Minibinder design against a Sporothrix cyanovirin-N domain protein

The target is a cyanovirin-N domain-containing protein from the fungus Sporothrix, and the sequence used may be just one domain of it.

Target sequence: MPAFKLTTTTAALAGLLFSAPAMATFTNSCRNICIASDSSNILVTECLISGGNNGNPNDQQYQWAELDLNKILGYRSPEFLTYTENGDFSVNNVPCFLCSMSGSTIDCTCSGGKVSADLNTYIDDATGVLCFADDQFGPICGVPSSRTC

The site is mostly loop, with a little strand. The binder is a helical miniprotein of 72 residues that begins with no reliable placement on the target.

Starting binder: NEEFEKYLKAMEILKEAVEEELAEAKSSGSSSSKIRSLEELKSEIQEFLRNPDEDKAEDAFQRAVSRFQLIL

Every structure and outcome here is computed, and none is measured. Each round tests a mutation in the working design, meaning the best binder up to that point.

Round 1. Glu20Asn leaves predicted affinity essentially unaltered. It replaces an acid in the binder's first helix with a shorter, neutral amide. Neither version settles on the target, so there are no contacts to compare, and Glu20 stays.

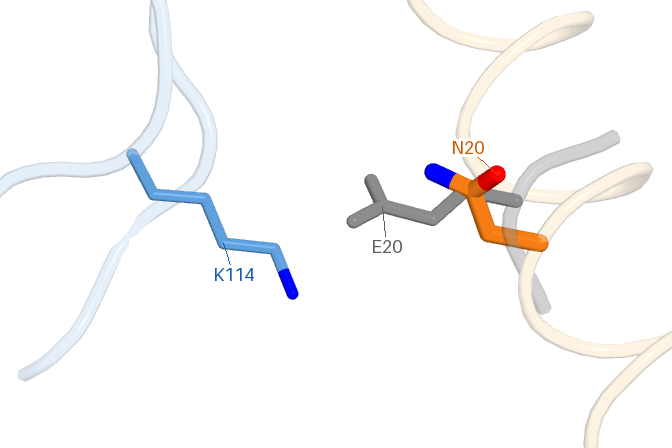
Glu20Asn with target Lys114, showing the old side chain in gray, the new one in orange and the target in blue. Only one of the repeated predictions is pictured each time, with dashes for its possible hydrogen bonds; some don't hold up in repeat predictions, and the text doesn't count them.

Round 2. With Phe68Leu, predicted association is on par with the working design. Trading an aromatic ring for a smaller aliphatic group in the third helix still leaves the binder's position uncertain. Phe68 is retained.

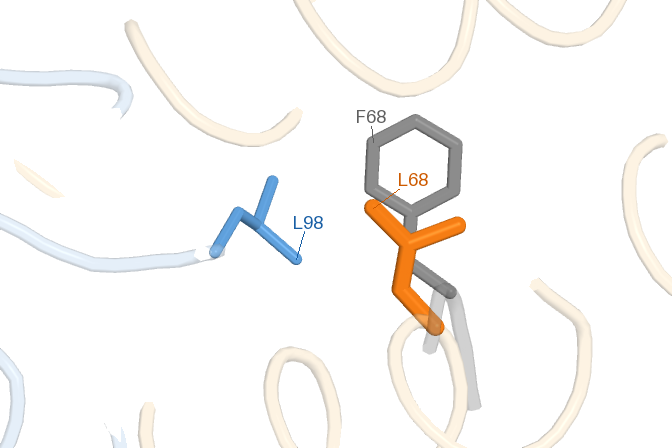
Phe68Leu with target Leu98.

Round 3. The Ile13Asn variant is predicted to bind much as the working design does. The new amide in the first helix hydrogen bonds to the backbone of target Cys110 and Ser111, where the isoleucine had no dependable placement. These bonds bring no clear gain, and the mutation is set aside.

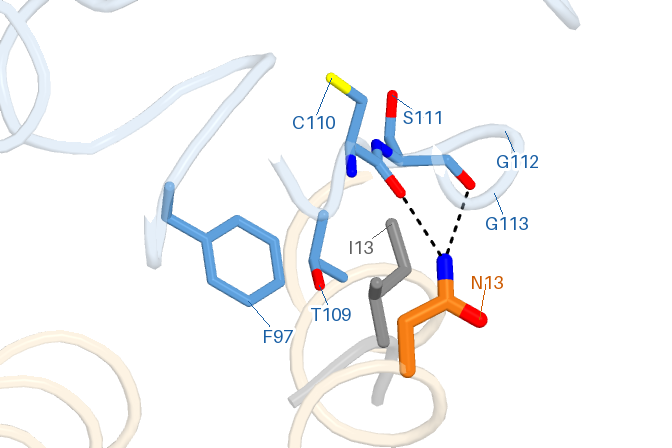
Ile13Asn with target Phe97 and the stretch from Thr109 to Gly113.

Round 4. Val65Leu appears highly beneficial to predicted binding. The binder now takes a defined position, with Leu65 in the third helix resting against target Asn93, Phe97 and Leu98. Leucine reaches farther than valine and suits a helix better, which probably lets it seat against this largely hydrophobic patch. Leu65 enters the working design.

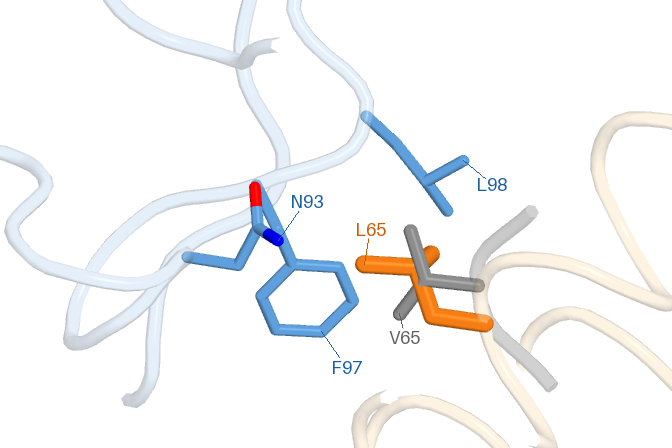
Val65Leu with target Asn93, Phe97 and Leu98.

Round 5. If Tyr7Gly is made, the binder is expected to bind far worse. Tyr7, in the first helix, lies against target Val94, and with glycine the whole complex becomes uncertain. Losing the ring removes nonpolar cover from the valine, and glycine may also loosen the helix. Tyr7 stays.

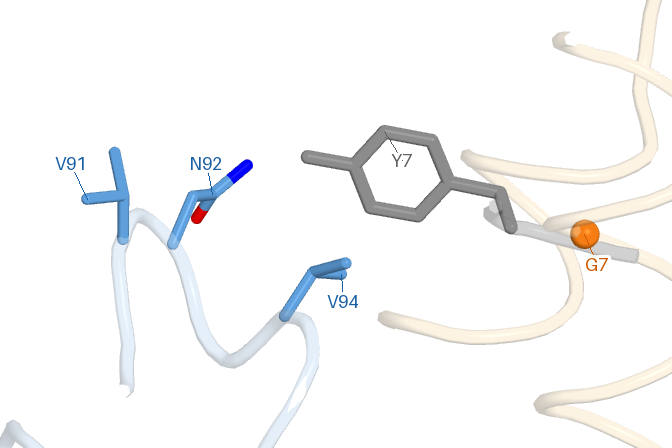
Tyr7Gly with target Val91, Asn92 and Val94.

Round 6. Phe61Leu severely compromises predicted affinity. Phe61, a turn from Leu65 in the third helix, contacts target Asn93 and Phe97, whereas the leucine variant has no reliable placement. Hydrophobicity alone seems insufficient here, and the broad, flat ring probably matters. Phe61 is kept.

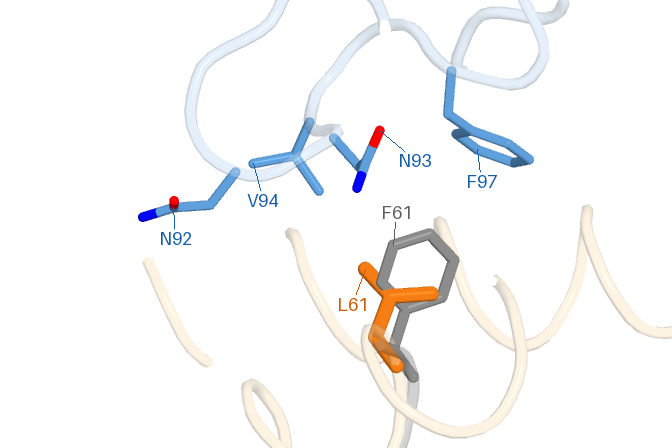
Phe61Leu with target Asn92, Asn93, Val94 and Phe97.

Round 7. For the binder carrying Gln62Thr, predicted association is disfavored relative to the working design. Gln62, in the third helix, hydrogen bonds to the backbone of target Asn92 and to Asn93. Threonine holds no lasting contact, likely because its hydroxyl sits too close to the helix to reach the loop. The mutation is dropped.

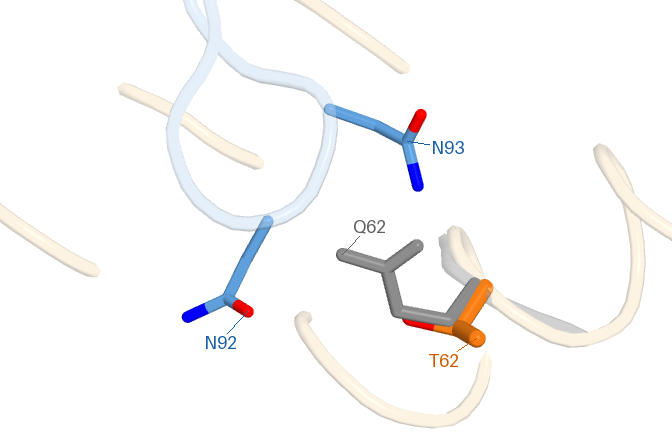
Gln62Thr with target Asn92 and Asn93.

Round 8. The Gln62Tyr variant is predicted to be a much weaker binder than the working design. The glutamine's bonds to target Asn92 and Asn93 are lost, along with any defined binding position. Tyrosine is long but rigid and bulky, so together with the threonine result this suggests a need for a slim, flexible polar group. Gln62 stays.

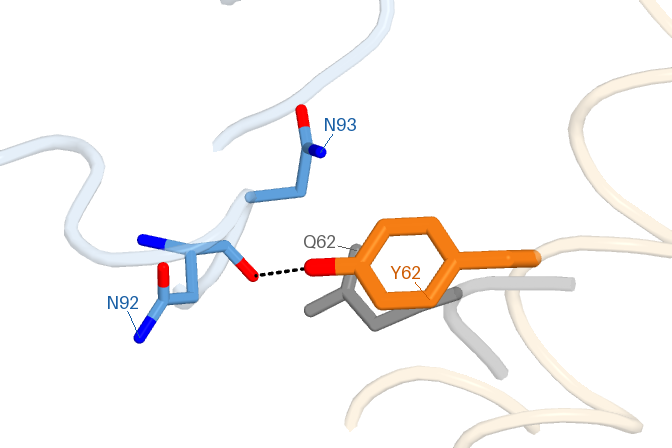
Gln62Tyr with target Asn92 and Asn93.

Round 9. Glu20Gln appears inconsequential for predicted binding. In the now defined complex, binder Glu20 forms a salt bridge with target Lys114, which the neutral glutamine only grazes. The charge pair seems to add little, as is common when water competes for both partners. Glu20 remains.

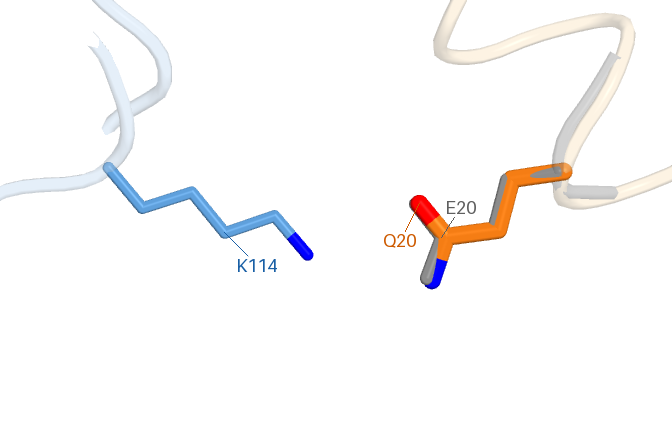
Glu20Gln with target Lys114.

Round 10. With Ile13Ser, the binder is expected to bind far better. Serine keeps the isoleucine's contacts with target Phe97 and Ser111 and adds hydrogen bonds to the backbone of Cys110 and Ser111, although binder Lys9 loses touch with Ser111. A small hydroxyl probably satisfies this backbone without crowding it. Asparagine made similar bonds for no gain, but it was tested before Leu65 was present, so the two are not directly comparable. Ser13 is carried forward.

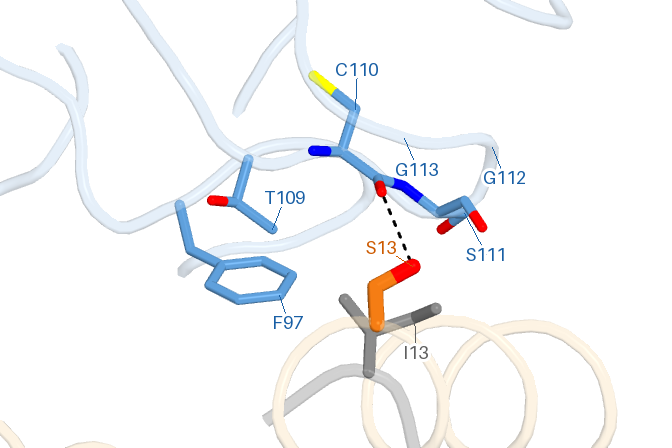
Ile13Ser with target Phe97 and the stretch from Thr109 to Gly113.

Round 11. Predicted affinity is about the same with Lys6Leu. Lys6, early in the first helix, already touches target Val94, and leucine extends that contact to Pro95. The extra nonpolar contact brings no evident benefit, perhaps because the lysine's hydrocarbon stem is already enough. Lys6 is retained.

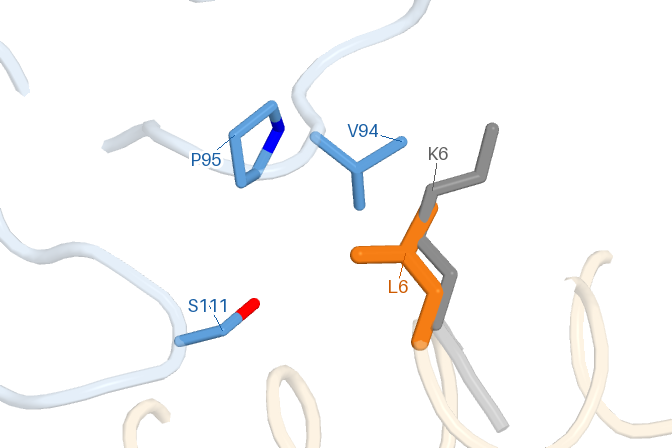
Lys6Leu with target Val94, Pro95 and Ser111.

Round 12. With Phe61Tyr, the modelled association is less favorable than the working design's. Tyrosine preserves the ring's contacts with target Asn93, Val94 and Phe97 and adds a hydrogen bond to the Asn93 backbone. The contacts alone do not explain the decline, though stripping water from the hydroxyl may cost more than the bond returns. Phe61 stays.

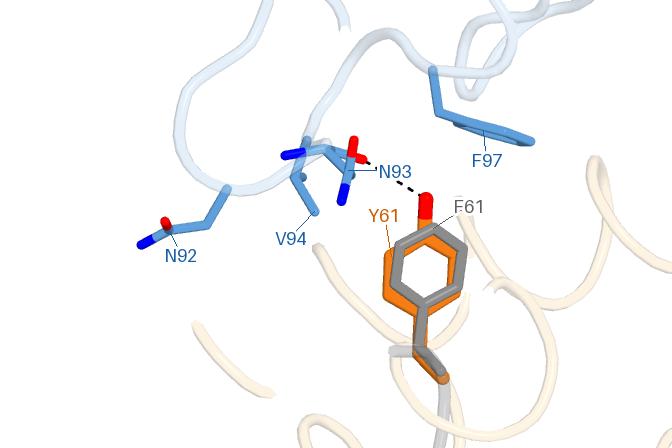
Phe61Tyr with target Asn92, Asn93, Val94 and Phe97.

Round 13. The Leu65Asn variant is a weaker binder by prediction. Where leucine fits against target Asn93, Phe97 and Leu98, asparagine only brushes them. A polar amide is a poor partner for the phenylalanine and leucine, and the earlier valine suggests that reach matters as well as nonpolar character. Leu65 is kept.

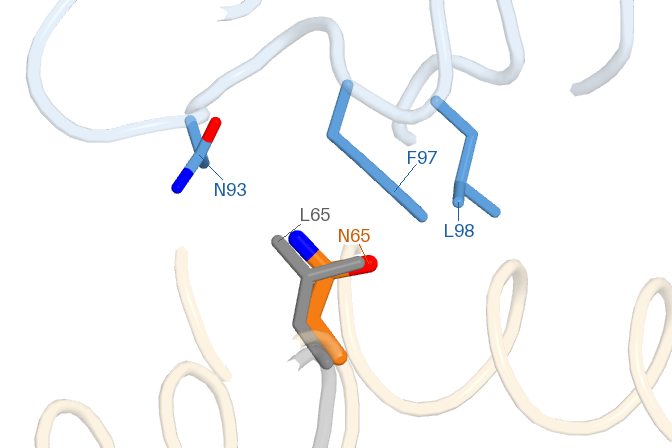
Leu65Asn with target Asn93, Phe97 and Leu98.

Round 14. Tyr7Glu appears detrimental to predicted binding. Glutamate fails to hold the tyrosine's contact with target Val94, and neighboring binder Lys6 loses the valine too. As with glycine, the likely problem is that Val94 is left without a broad nonpolar partner. Tyr7 remains.

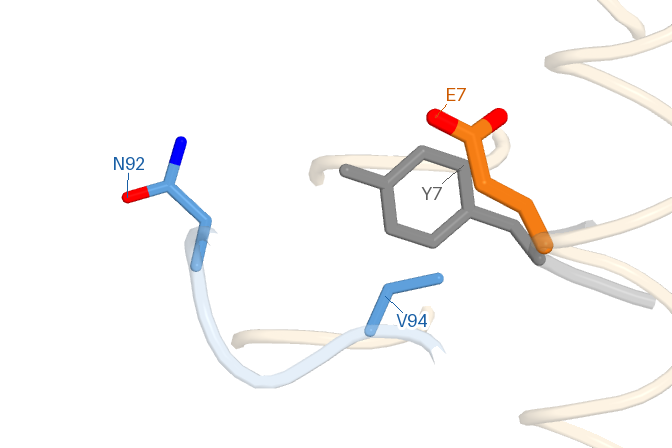
Tyr7Glu with target Asn92 and Val94.

Round 15. If Ser13His is made, binding is expected to be far worse. Histidine still bonds to the backbone of target Ser111 and touches Ser111 and Gly112, but it gives up the Cys110 bond and the Phe97 contact. The ring is probably too large for the space that serine occupies, so polarity alone is not enough. Ser13 stays.

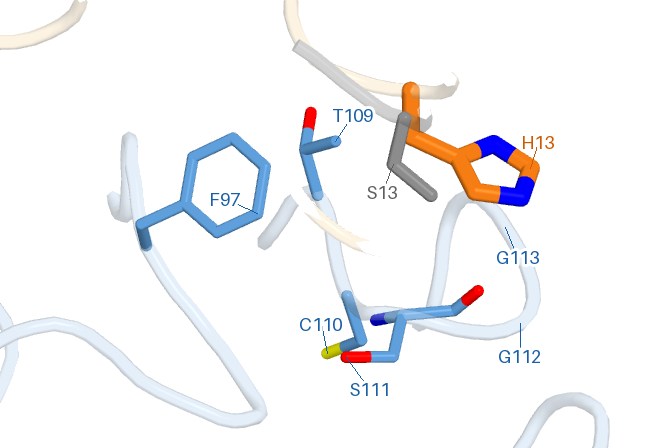
Ser13His with target Phe97 and the stretch from Thr109 to Gly113.

Round 16. Ala10Leu leaves predicted affinity roughly unchanged. Ala10, in the first helix, only skims target Val94, Phe97 and Ser111. Leucine engages these and Pro95, and binder Lys9 regains Ser111. However, binder Phe61 loses Asn93 and Val94, and Gln62 loses its bond to Asn93, so gains and losses may cancel. The mutation is not adopted.

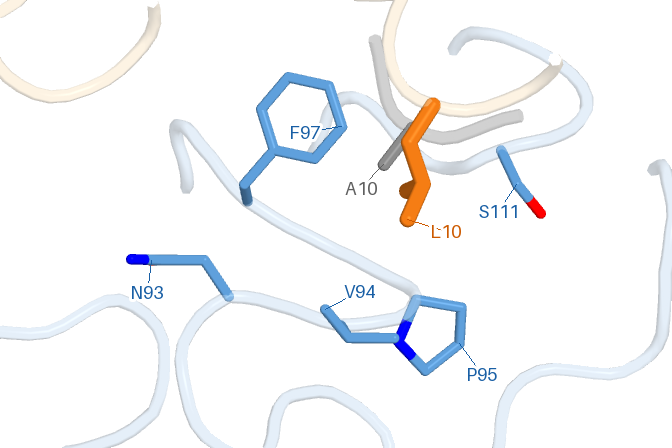
Ala10Leu with target Asn93, Val94, Pro95, Phe97 and Ser111.

Round 17. For the binder carrying Phe68Gly, predicted association is level with the working design. The ring's contact with target Leu98 disappears, as do binder Gln69's contact there and Ser13's bond to the Ser111 backbone. Binder Leu72 now meets Leu98 instead, which may explain why so large a truncation is tolerated. Phe68 is retained.

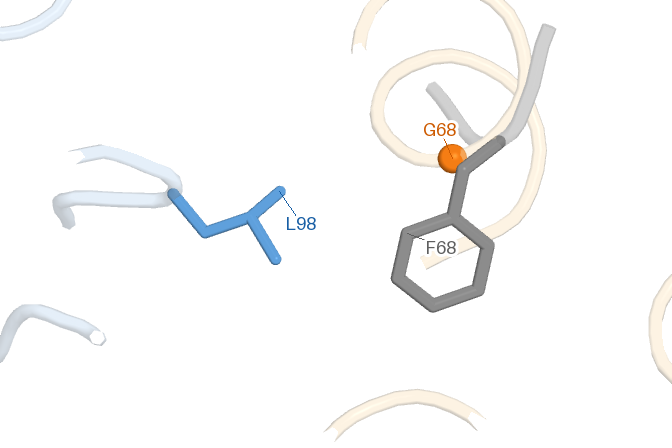
Phe68Gly with target Leu98.

Round 18. The Ala10Met variant is predicted to be a stronger binder than the working design. Methionine turns alanine's glancing contacts into close ones with target Val94, Phe97 and Ser111, and also reaches Pro95. Binder Lys9 regains Ser111, while Ser13 keeps its hydrogen bonds but no longer nestles against Ser111, and Phe61 loses Asn93 and Val94. Leucine reached the same target residues, so the contacts do not clearly explain the difference. Methionine's unbranched, flexible chain may simply fit better. Met10 is carried forward.

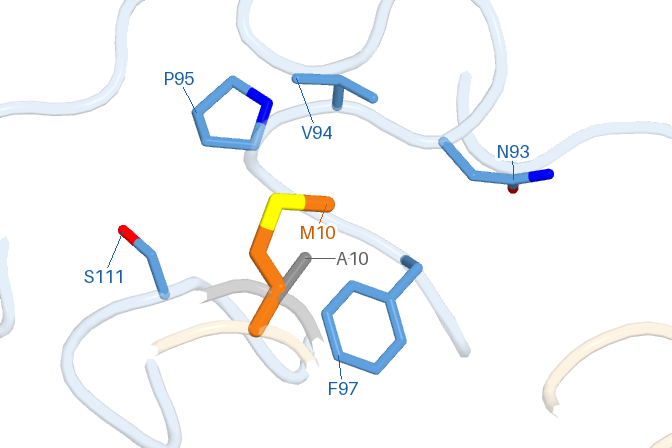
Ala10Met with target Asn93, Val94, Pro95, Phe97 and Ser111.

Round 19. Lys9Arg appears to make little difference to predicted binding. Both long, positive side chains lie against target Ser111 from the first helix, and arginine finds no new partner. Lys9 stays.

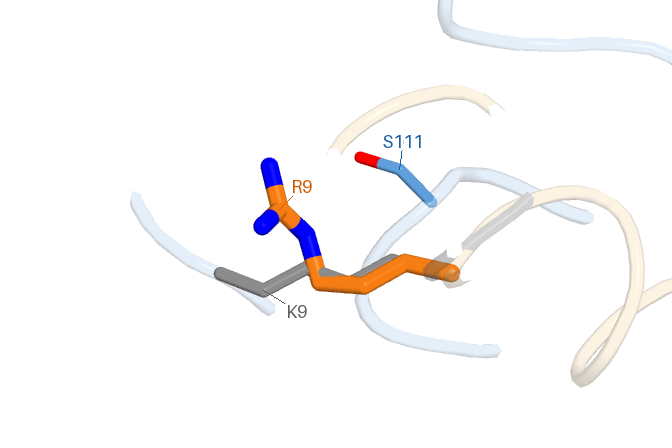
Lys9Arg with target Ser111.

The best design overall carries Ala10Met + Ile13Ser + Val65Leu. It is predicted to bind far better than the starting binder, with a confidently modelled interface.

Final binder: NEEFEKYLKMMESLKEAVEEELAEAKSSGSSSSKIRSLEELKSEIQEFLRNPDEDKAEDAFQRALSRFQLIL

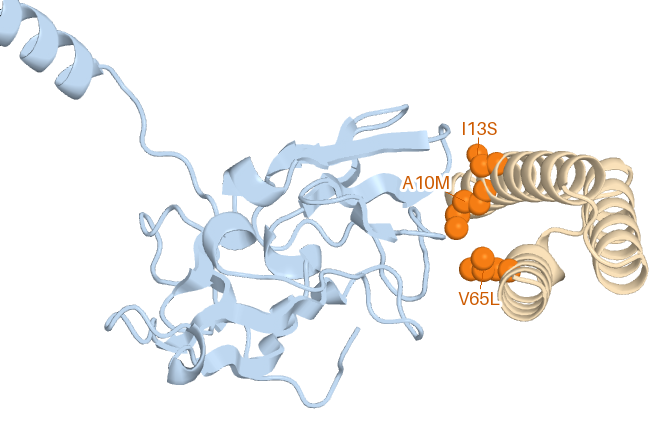
The final complex, with the target in pale blue, the binder in pale orange and side chains that differ from the start as orange spheres.

The predictions favor a binder that covers the target's hydrophobic loop residues, Val94, Pro95, Phe97 and Leu98, from two helices. Phe97 is central, contacted by binder Met10, Leu14, Phe61 and Leu65, although Leu14 is untested. The preferred side chains are leucine at binder position 65, phenylalanine at 61, flexible methionine at 10 and a broad ring such as tyrosine at 7.

Beside this patch, the models favor polar groups sized to reach the target's backbone: a small serine at binder position 13 for Cys110 and Ser111, and a longer glutamine at 62 for Asn92. Binder positions 6, 9, 20 and 68 tolerate the substitutions tried, and the salt bridge to target Lys114 looks dispensable.

The predictions argue against glycine or an acid at binder position 7, a bulky ring at 13, leucine or tyrosine at 61, threonine or tyrosine at 62, and valine or asparagine at 65. An added hydrogen bond or a wider contact does not by itself improve predicted binding, and the side chain's size and shape seem to matter as much.